# Mutational analysis of a minibinder against a Mucorales thioredoxin domain-containing protein

The target is a thioredoxin domain-containing protein from fungi of the order Mucorales.

Target sequence: MNSLRISAKALPLRSLTARSFHTTQPWMKTVEISGKEFEKAVLQAEHPVFVDFYAEWCGPCKMLAPVLSKAVDAHPELTLYKVNVDDNMEISQKYNIASLPTVTAFHNGKVVDQFVGMINKAQIQTFVDAHAKRAD

Starting minibinder, 65 residues: DPEREEMYRDFFRGMKKFRRQKARRLRELRGGPPEERRSAERWFRALGAQYAEHLEEYRAWRAAQ

Folding the sequences together gives this model.
Amino acid sequence: MNSLRISAKALPLRSLTARSFHTTQPWMKTVEISGKEFEKAVLQAEHPVFVDFYAEWCGPCKMLAPVLSKAVDAHPELTLYKVNVDDNMEISQKYNIASLPTVTAFHNGKVVDQFVGMINKAQIQTFVDAHAKRAD
Amino acid sequence: DPEREEMYRDFFRGMKKFRRQKARRLRELRGGPPEERRSAERWFRALGAQYAEHLEEYRAWRAAQ
């Protein structure tokens, strides 16, 4: 679909040795993951991670996704993943995701924040910004 | 509207997956810890309400066509 020419060609060498270095695709900052990937991608991350729980048929989910992605992209230390509930019911049940969309913030293996349903752009930005300074 | 038609196709596919997963999961929990089965039942009921709500939206949309 989208061009894969987005490259790591501009990455500084010193930042490549950080825990966030990966040759995996920067164009995948809003990467969809499965429950199989969840432990490593979300729970073992050393930085705050947001997970957007959604379904393809959920209209508000489609409206939320680009706004949330833009808010997270403003903070290079934050990561956003998407989890499709229809394909990942076990992980969705584990975190009690029963209303869509649900956005859950994780840090150090724990849920640290959450909102349910569509909220406005300013509220989304405030939610995301609150976690950008959790580098401690 | 092609976008709405696609959304409803995805919805019915998702609802079919939901029903299959619910049946399978509750069978797997039969004879297991009762609290785990009750928790799963509550969760499936809550998520099922999301499908039920969207189904009513579909029916309203169909009636307006």

The site combines the target's loop around W57, an acidic and hydrophobic stretch from V85 to Q93, and a loop running to L100. The binder faces it with two helices. All structures and binding outcomes here are computational estimates, and none has been measured. Each variant is built from and compared with the reference, the best design so far.

## L47E

Swap in L47E and the binder ends up far weaker in prediction. The original leucine, on helix 2, rests against target V85 and A98, whereas the variant cannot be placed reliably. Burying a charge against these nonpolar residues is probably costly.

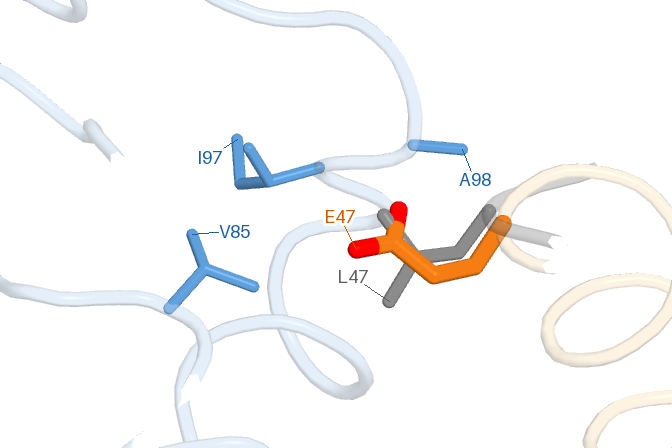
L47E laid onto the reference pose, with the old side chain in gray, the new one in orange and target V85, I97 and A98 in blue. In every panel, a dashed line is a polar contact in that particular model; the discussion ignores those that don't recur across predictions.

## D10I/F11L/K17E/W43S

The D10I/F11L/K17E/W43S variant is predicted to be a weaker binder than the reference. Binder position 17 loses its salt bridge to target D87. Serine at 43 reaches target N96 and A98 but gives up tryptophan's broad coverage of M89, S92, Q93 and I97. That loss may matter, although no mutation is isolated.

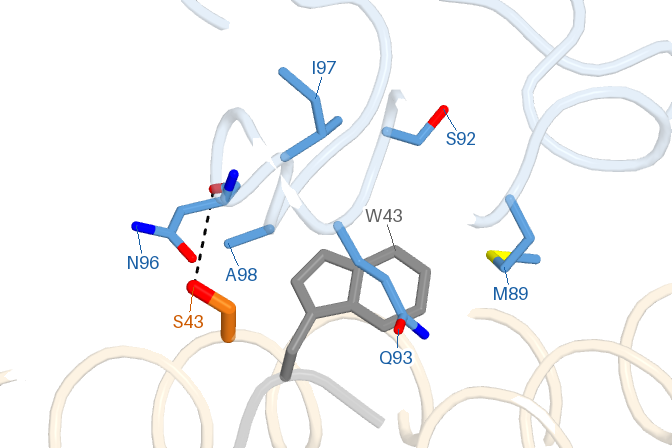
W43S beside target M89, S92, Q93, N96, I97 and A98.

## A40E/F44A/A46N/L47N

A40E/F44A/A46N/L47N is expected to impair binding severely. Among these helix 2 residues, only L47 sits firmly against the target, at V85 and A98, and the variant has no dependable bound arrangement. A polar residue at 47 recalls L47E, but the other mutations may contribute.

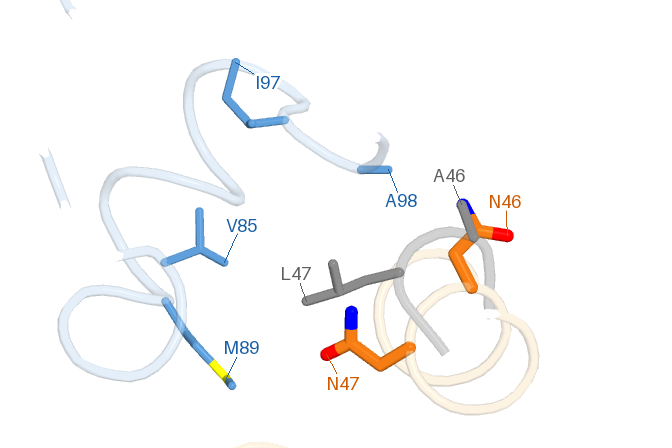
L47N and A46N laid onto the reference pose near target V85, M89, I97 and A98.

## F11E

Under F11E, the interface is expected to become neither stronger nor weaker. The glutamate, on helix 1, still lies against target W57 and also reaches G59. Binder M15 and F18 take over from M7 against that tryptophan, and binder K17 pairs with target E56, which may compensate for the lost ring. The mutation is not kept.

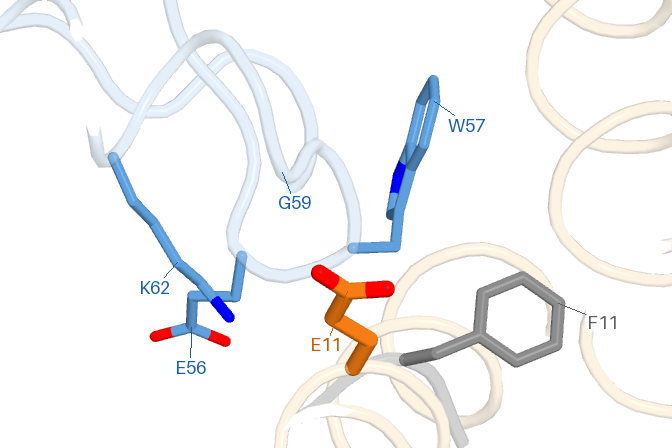
F11E near target E56, W57, G59 and K62, with the old binder laid onto the new pose.

## F11Y

Swap in F11Y and predicted binding ends up much weaker. Tyrosine meets target W57 as phenylalanine does, so the contacts do not explain why an added hydroxyl costs so much.

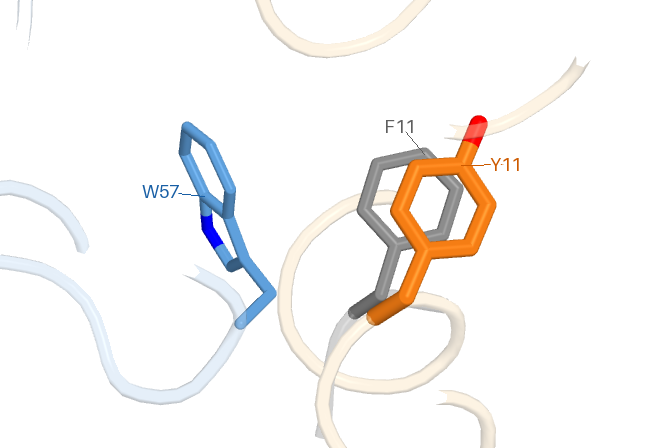
F11Y beside target W57.

## F18A/F44M/Q50Y/Y51L

The F18A/F44M/Q50Y/Y51L variant is modelled as neither stronger nor weaker than the reference. Binder position 18 loses most of its contact with target M89, and position 51 its hydrogen bond to target D86. The new Y50 keeps the hydrogen bond to the target's L100 backbone and adds contact with W57. Gains and losses may cancel, and the reference is unchanged.

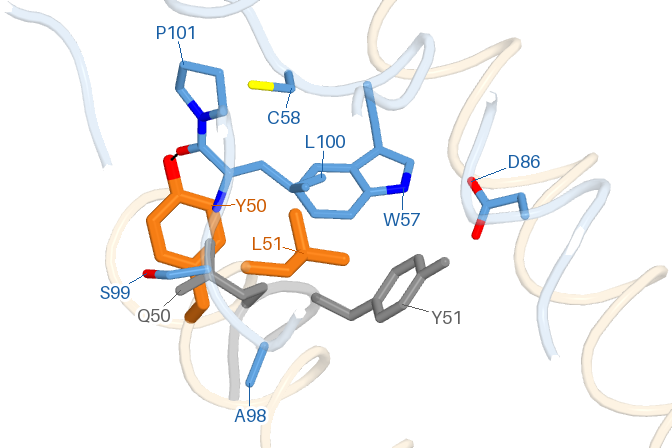
Q50Y and Y51L near target W57, D86, S99 and L100.

## K17L

K17L is predicted to improve binding. The lysine on helix 1 forms a salt bridge with target D87, while leucine only grazes target D86, D87 and M89. Binder R13 now pairs with D87 instead. The design may thus keep the charge pairing while gaining a residue that favors a helix. K17L is carried forward in the new reference.

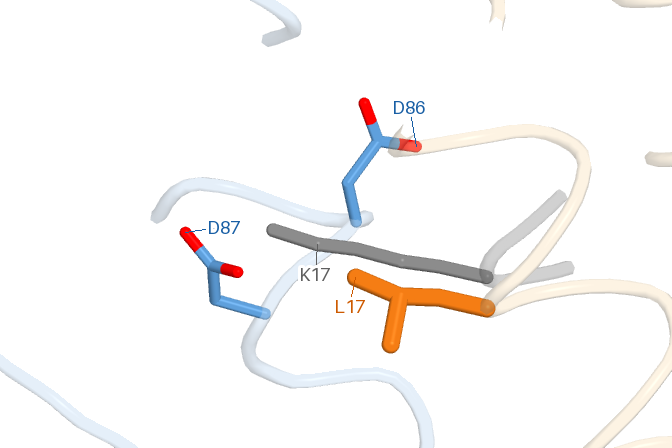
K17L beside target D86 and D87.

## L47V

Under L47V, the interface is predicted to become far weaker. Valine keeps contact with target A98 but no longer reaches V85, and binder Q50 loses its hydrogen bond to the target's L100 backbone. Hydrophobicity alone seems insufficient here, and reach appears to matter too.

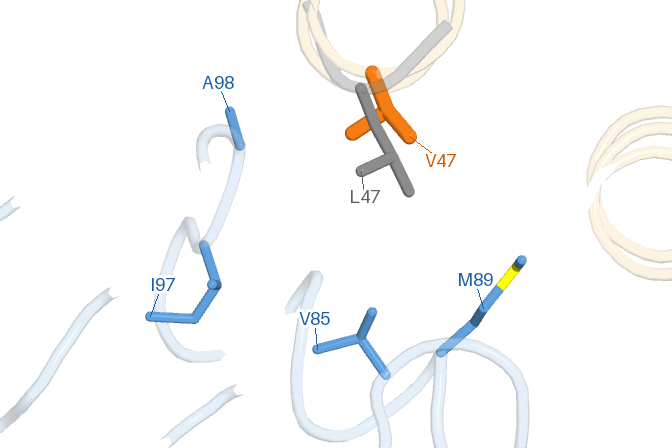
L47V near target V85, M89, I97 and A98.

## F18L

Swap in F18L and the modelled binder ends up much weaker. Both side chains lie against target M89, so the contacts offer no clear cause. Aromatic rings often pair well with methionine, but the earlier neutral combination containing F18A shows that this ring is not always required.

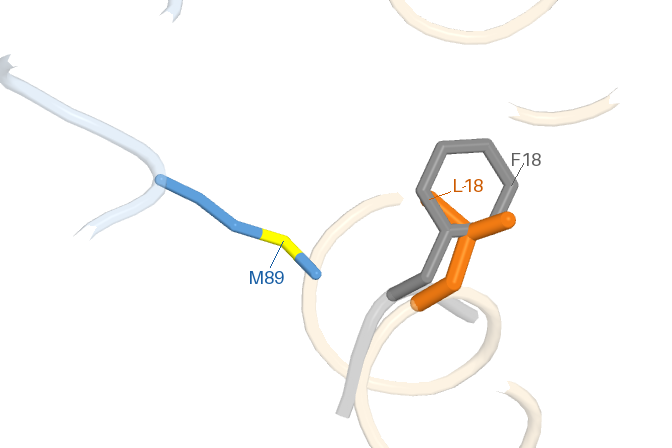
F18L beside target M89.

## F11T

The F11T variant is computed to be by far the weaker binder. Phenylalanine leans on target W57, whereas the threonine variant finds no convincing placement. Since glutamate is tolerated here, threonine's short, branched shape and low helix propensity are likelier causes than polarity.

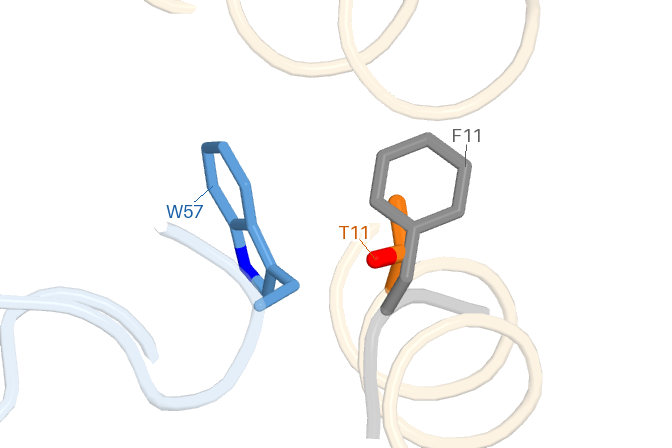
F11T laid onto the reference pose beside target W57.

## E3Q/F11W/F18Y/L47Y

E3Q/F11W/F18Y/L47Y is predicted to impair binding. Binder position 3 makes no lasting contact, and positions 11 and 18 keep their target partners, W57 and M89. Tyrosine at 47 adds packing against target L100 and a hydrogen bond to D86. These added contacts do not account for the decline, though the larger rings may be hard to accommodate together.

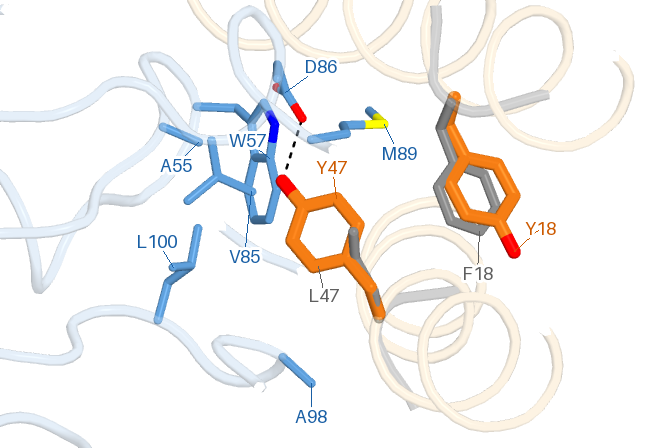
L47Y and F18Y near target V85, D86, M89, A98 and L100.

## E3V/W43F/A46D/Y51I

Under E3V/W43F/A46D/Y51I, the interface is expected to become stronger. Binder F43 gives up tryptophan's hydrogen bond to the target's I97 backbone and nestles against M89, S92, Q93 and I97. Binder D46 settles on target A98, while I51 keeps target W57 but loses the hydrogen bond to D86. Position 3 still has no lasting partner.

The binder also shifts, bringing its D10 into a salt bridge with target K62 as its R13 parts from target D87. A better overall fit may outweigh the lost polar bonds, but no single mutation can be credited. All four are carried forward.

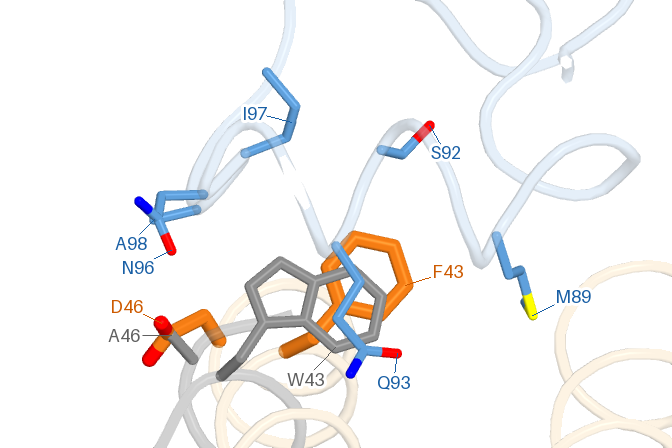
W43F and A46D near target M89, S92, Q93, I97 and A98.

## L17V

Swap in L17V and the design is predicted to bind much like the reference. Leucine now rests on target D86, whereas valine only brushes D86 and D87. Close packing here seems to contribute little, and leucine stays.

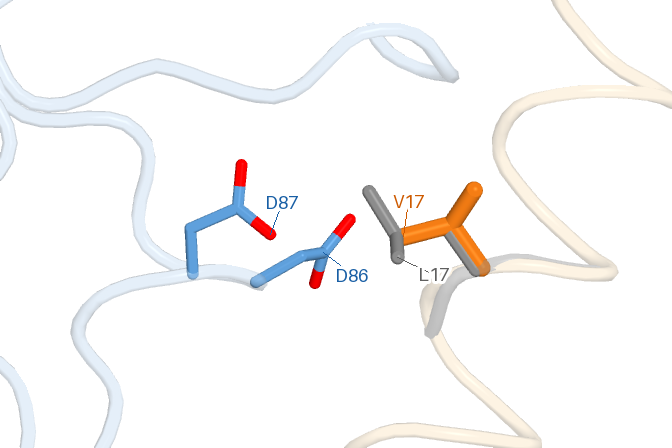
L17V beside target D86 and D87.

## Q21L/S39Q/A40Y/Q50M

The Q21L/S39Q/A40Y/Q50M variant is a far weaker binder in prediction. In the reference, binder Q21 hydrogen bonds to the backbone of target D86, and Q50 to target S99 and the L100 backbone. Their nonpolar replacements lose these bonds, a plausible but unisolated cause, even as binder Y40 gains contact with target M89 and E90.

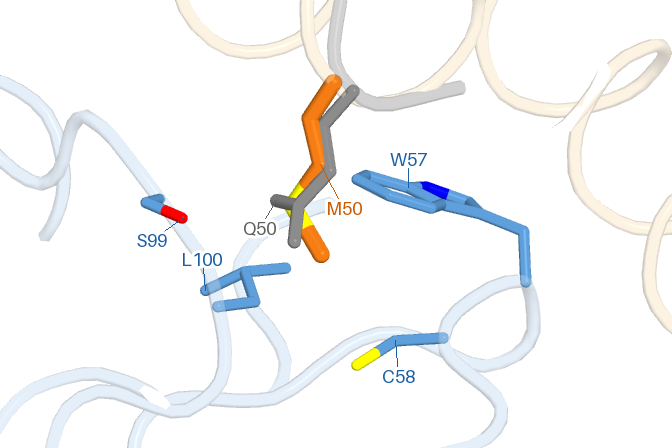
Q50M near target W57, C58, S99 and L100.

## F11Y/F18D/Q21P/E36G

F11Y/F18D/Q21P/E36G is expected to weaken binding greatly. The original residues engage target W57, D86, M89 and Q93, and the variant cannot be positioned with confidence. F11Y is already unfavorable alone in the starting design. In addition, aspartate may repel target D86, and proline may disrupt helix 1.

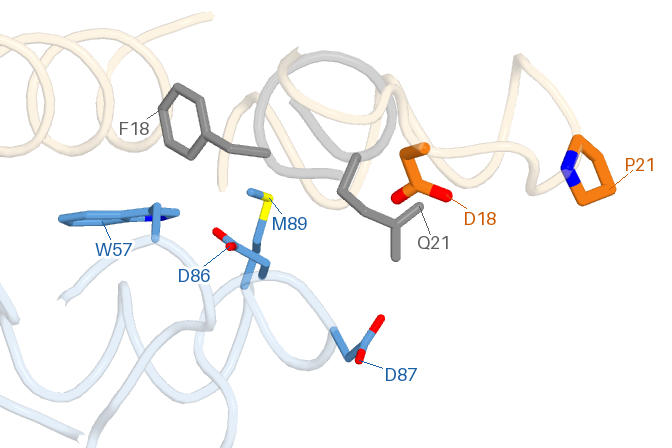
Q21P and F18D laid onto the reference pose near target W57, D86, D87 and M89.

## L17A/K22E/A40E/L47E

Under L17A/K22E/A40E/L47E, the modelled interface becomes far weaker. In the reference, binder L17 touches target D86 and L47 lies against target W57 and A98, but the variant yields no reliable complex. L47E may suffice, given its earlier result, and the other glutamates add negative charge near an acidic surface.

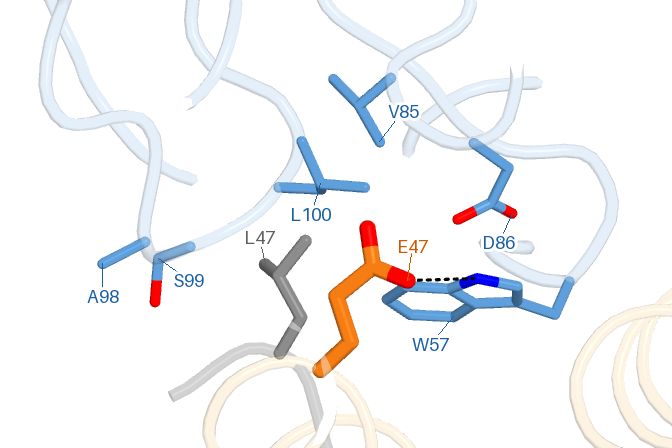
L47E near target W57, V85, D86 and A98.

## K22F

Swap in K22F and computed binding ends up much weaker. Both side chains, on helix 1, merely skim target M89, and binder L47 gains contact with target S99. The contacts leave this result unexplained.

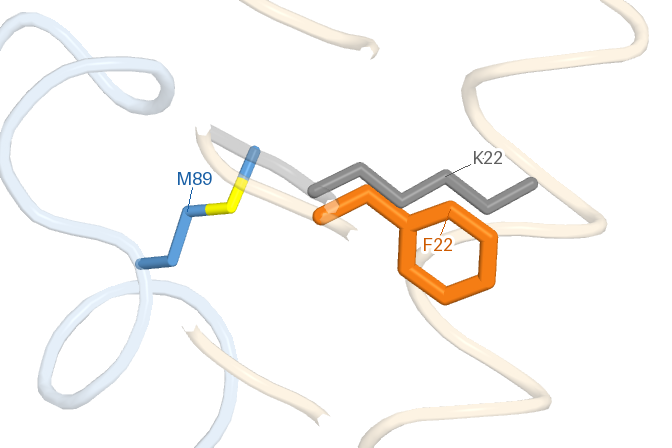
K22F beside target M89.

## F43Q/D46P/Q50K/I51V

The F43Q/D46P/Q50K/I51V variant is predicted to bind far more weakly than the reference. Glutamine at 43 hydrogen bonds to the target's Q93 backbone but leaves M89, S92 and I97. Lysine at 50 loses the hydrogen bonds to target S99 and L100, and proline may distort helix 2. These effects cannot be separated.

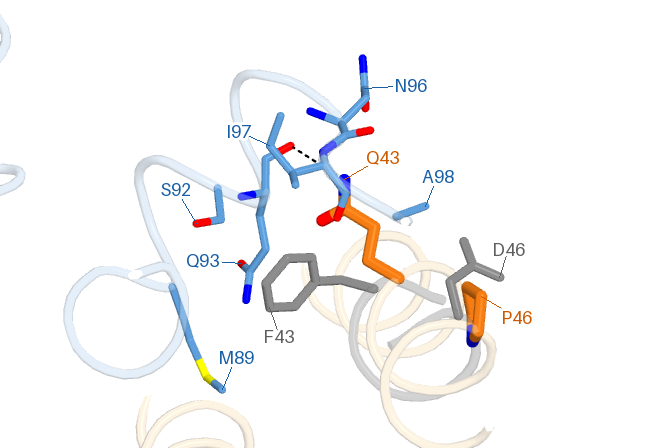
F43Q and D46P near target M89, Q93, N96, I97 and A98.

## K17L with E3V/W43F/A46D/Y51I

The best design overall is E3V/K17L/W43F/A46D/Y51I. It is predicted to bind far better than the starting design, with a confidently modelled interface.

Final sequence: DPVREEMYRDFFRGMKLFRRQKARRLRELRGGPPEERRSAERFFRDLGAQIAEHLEEYRAWRAAQ

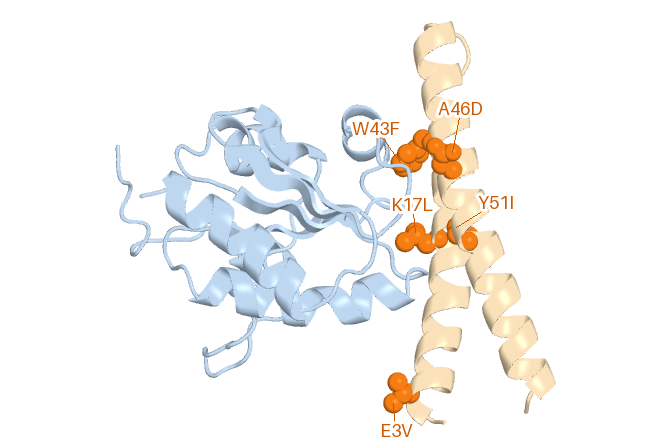
The whole final complex, with the target in pale blue, the binder in pale orange and the side chains that differ from the start as orange spheres.

The predictions favor a largely nonpolar binder face spanning target W57 and M89. Binder F11, L47, I51 and H54 gather around the tryptophan, while F18, F43 and F44 present rings to the methionine. Leucine is the preferred residue tried at 47, and phenylalanine outperforms leucine at 18. Position 11 accepts phenylalanine or, in the starting design, glutamate. At 17, leucine does better than lysine, and valine serves about as well as leucine.

Around this face, the favored design keeps polar side chains with specific partners: binder Q21 with the target's D86 backbone, Q50 with target S99 and the L100 backbone, and D10 with target K62. Their individual contributions are not isolated.

The predictions disfavor glutamate or valine at binder position 47, tyrosine or threonine at 11, and phenylalanine at 22. Less directly, the combined variants argue against polar residues at 43, prolines within the helices, and removing the hydrogen bonds at 21 and 50 together.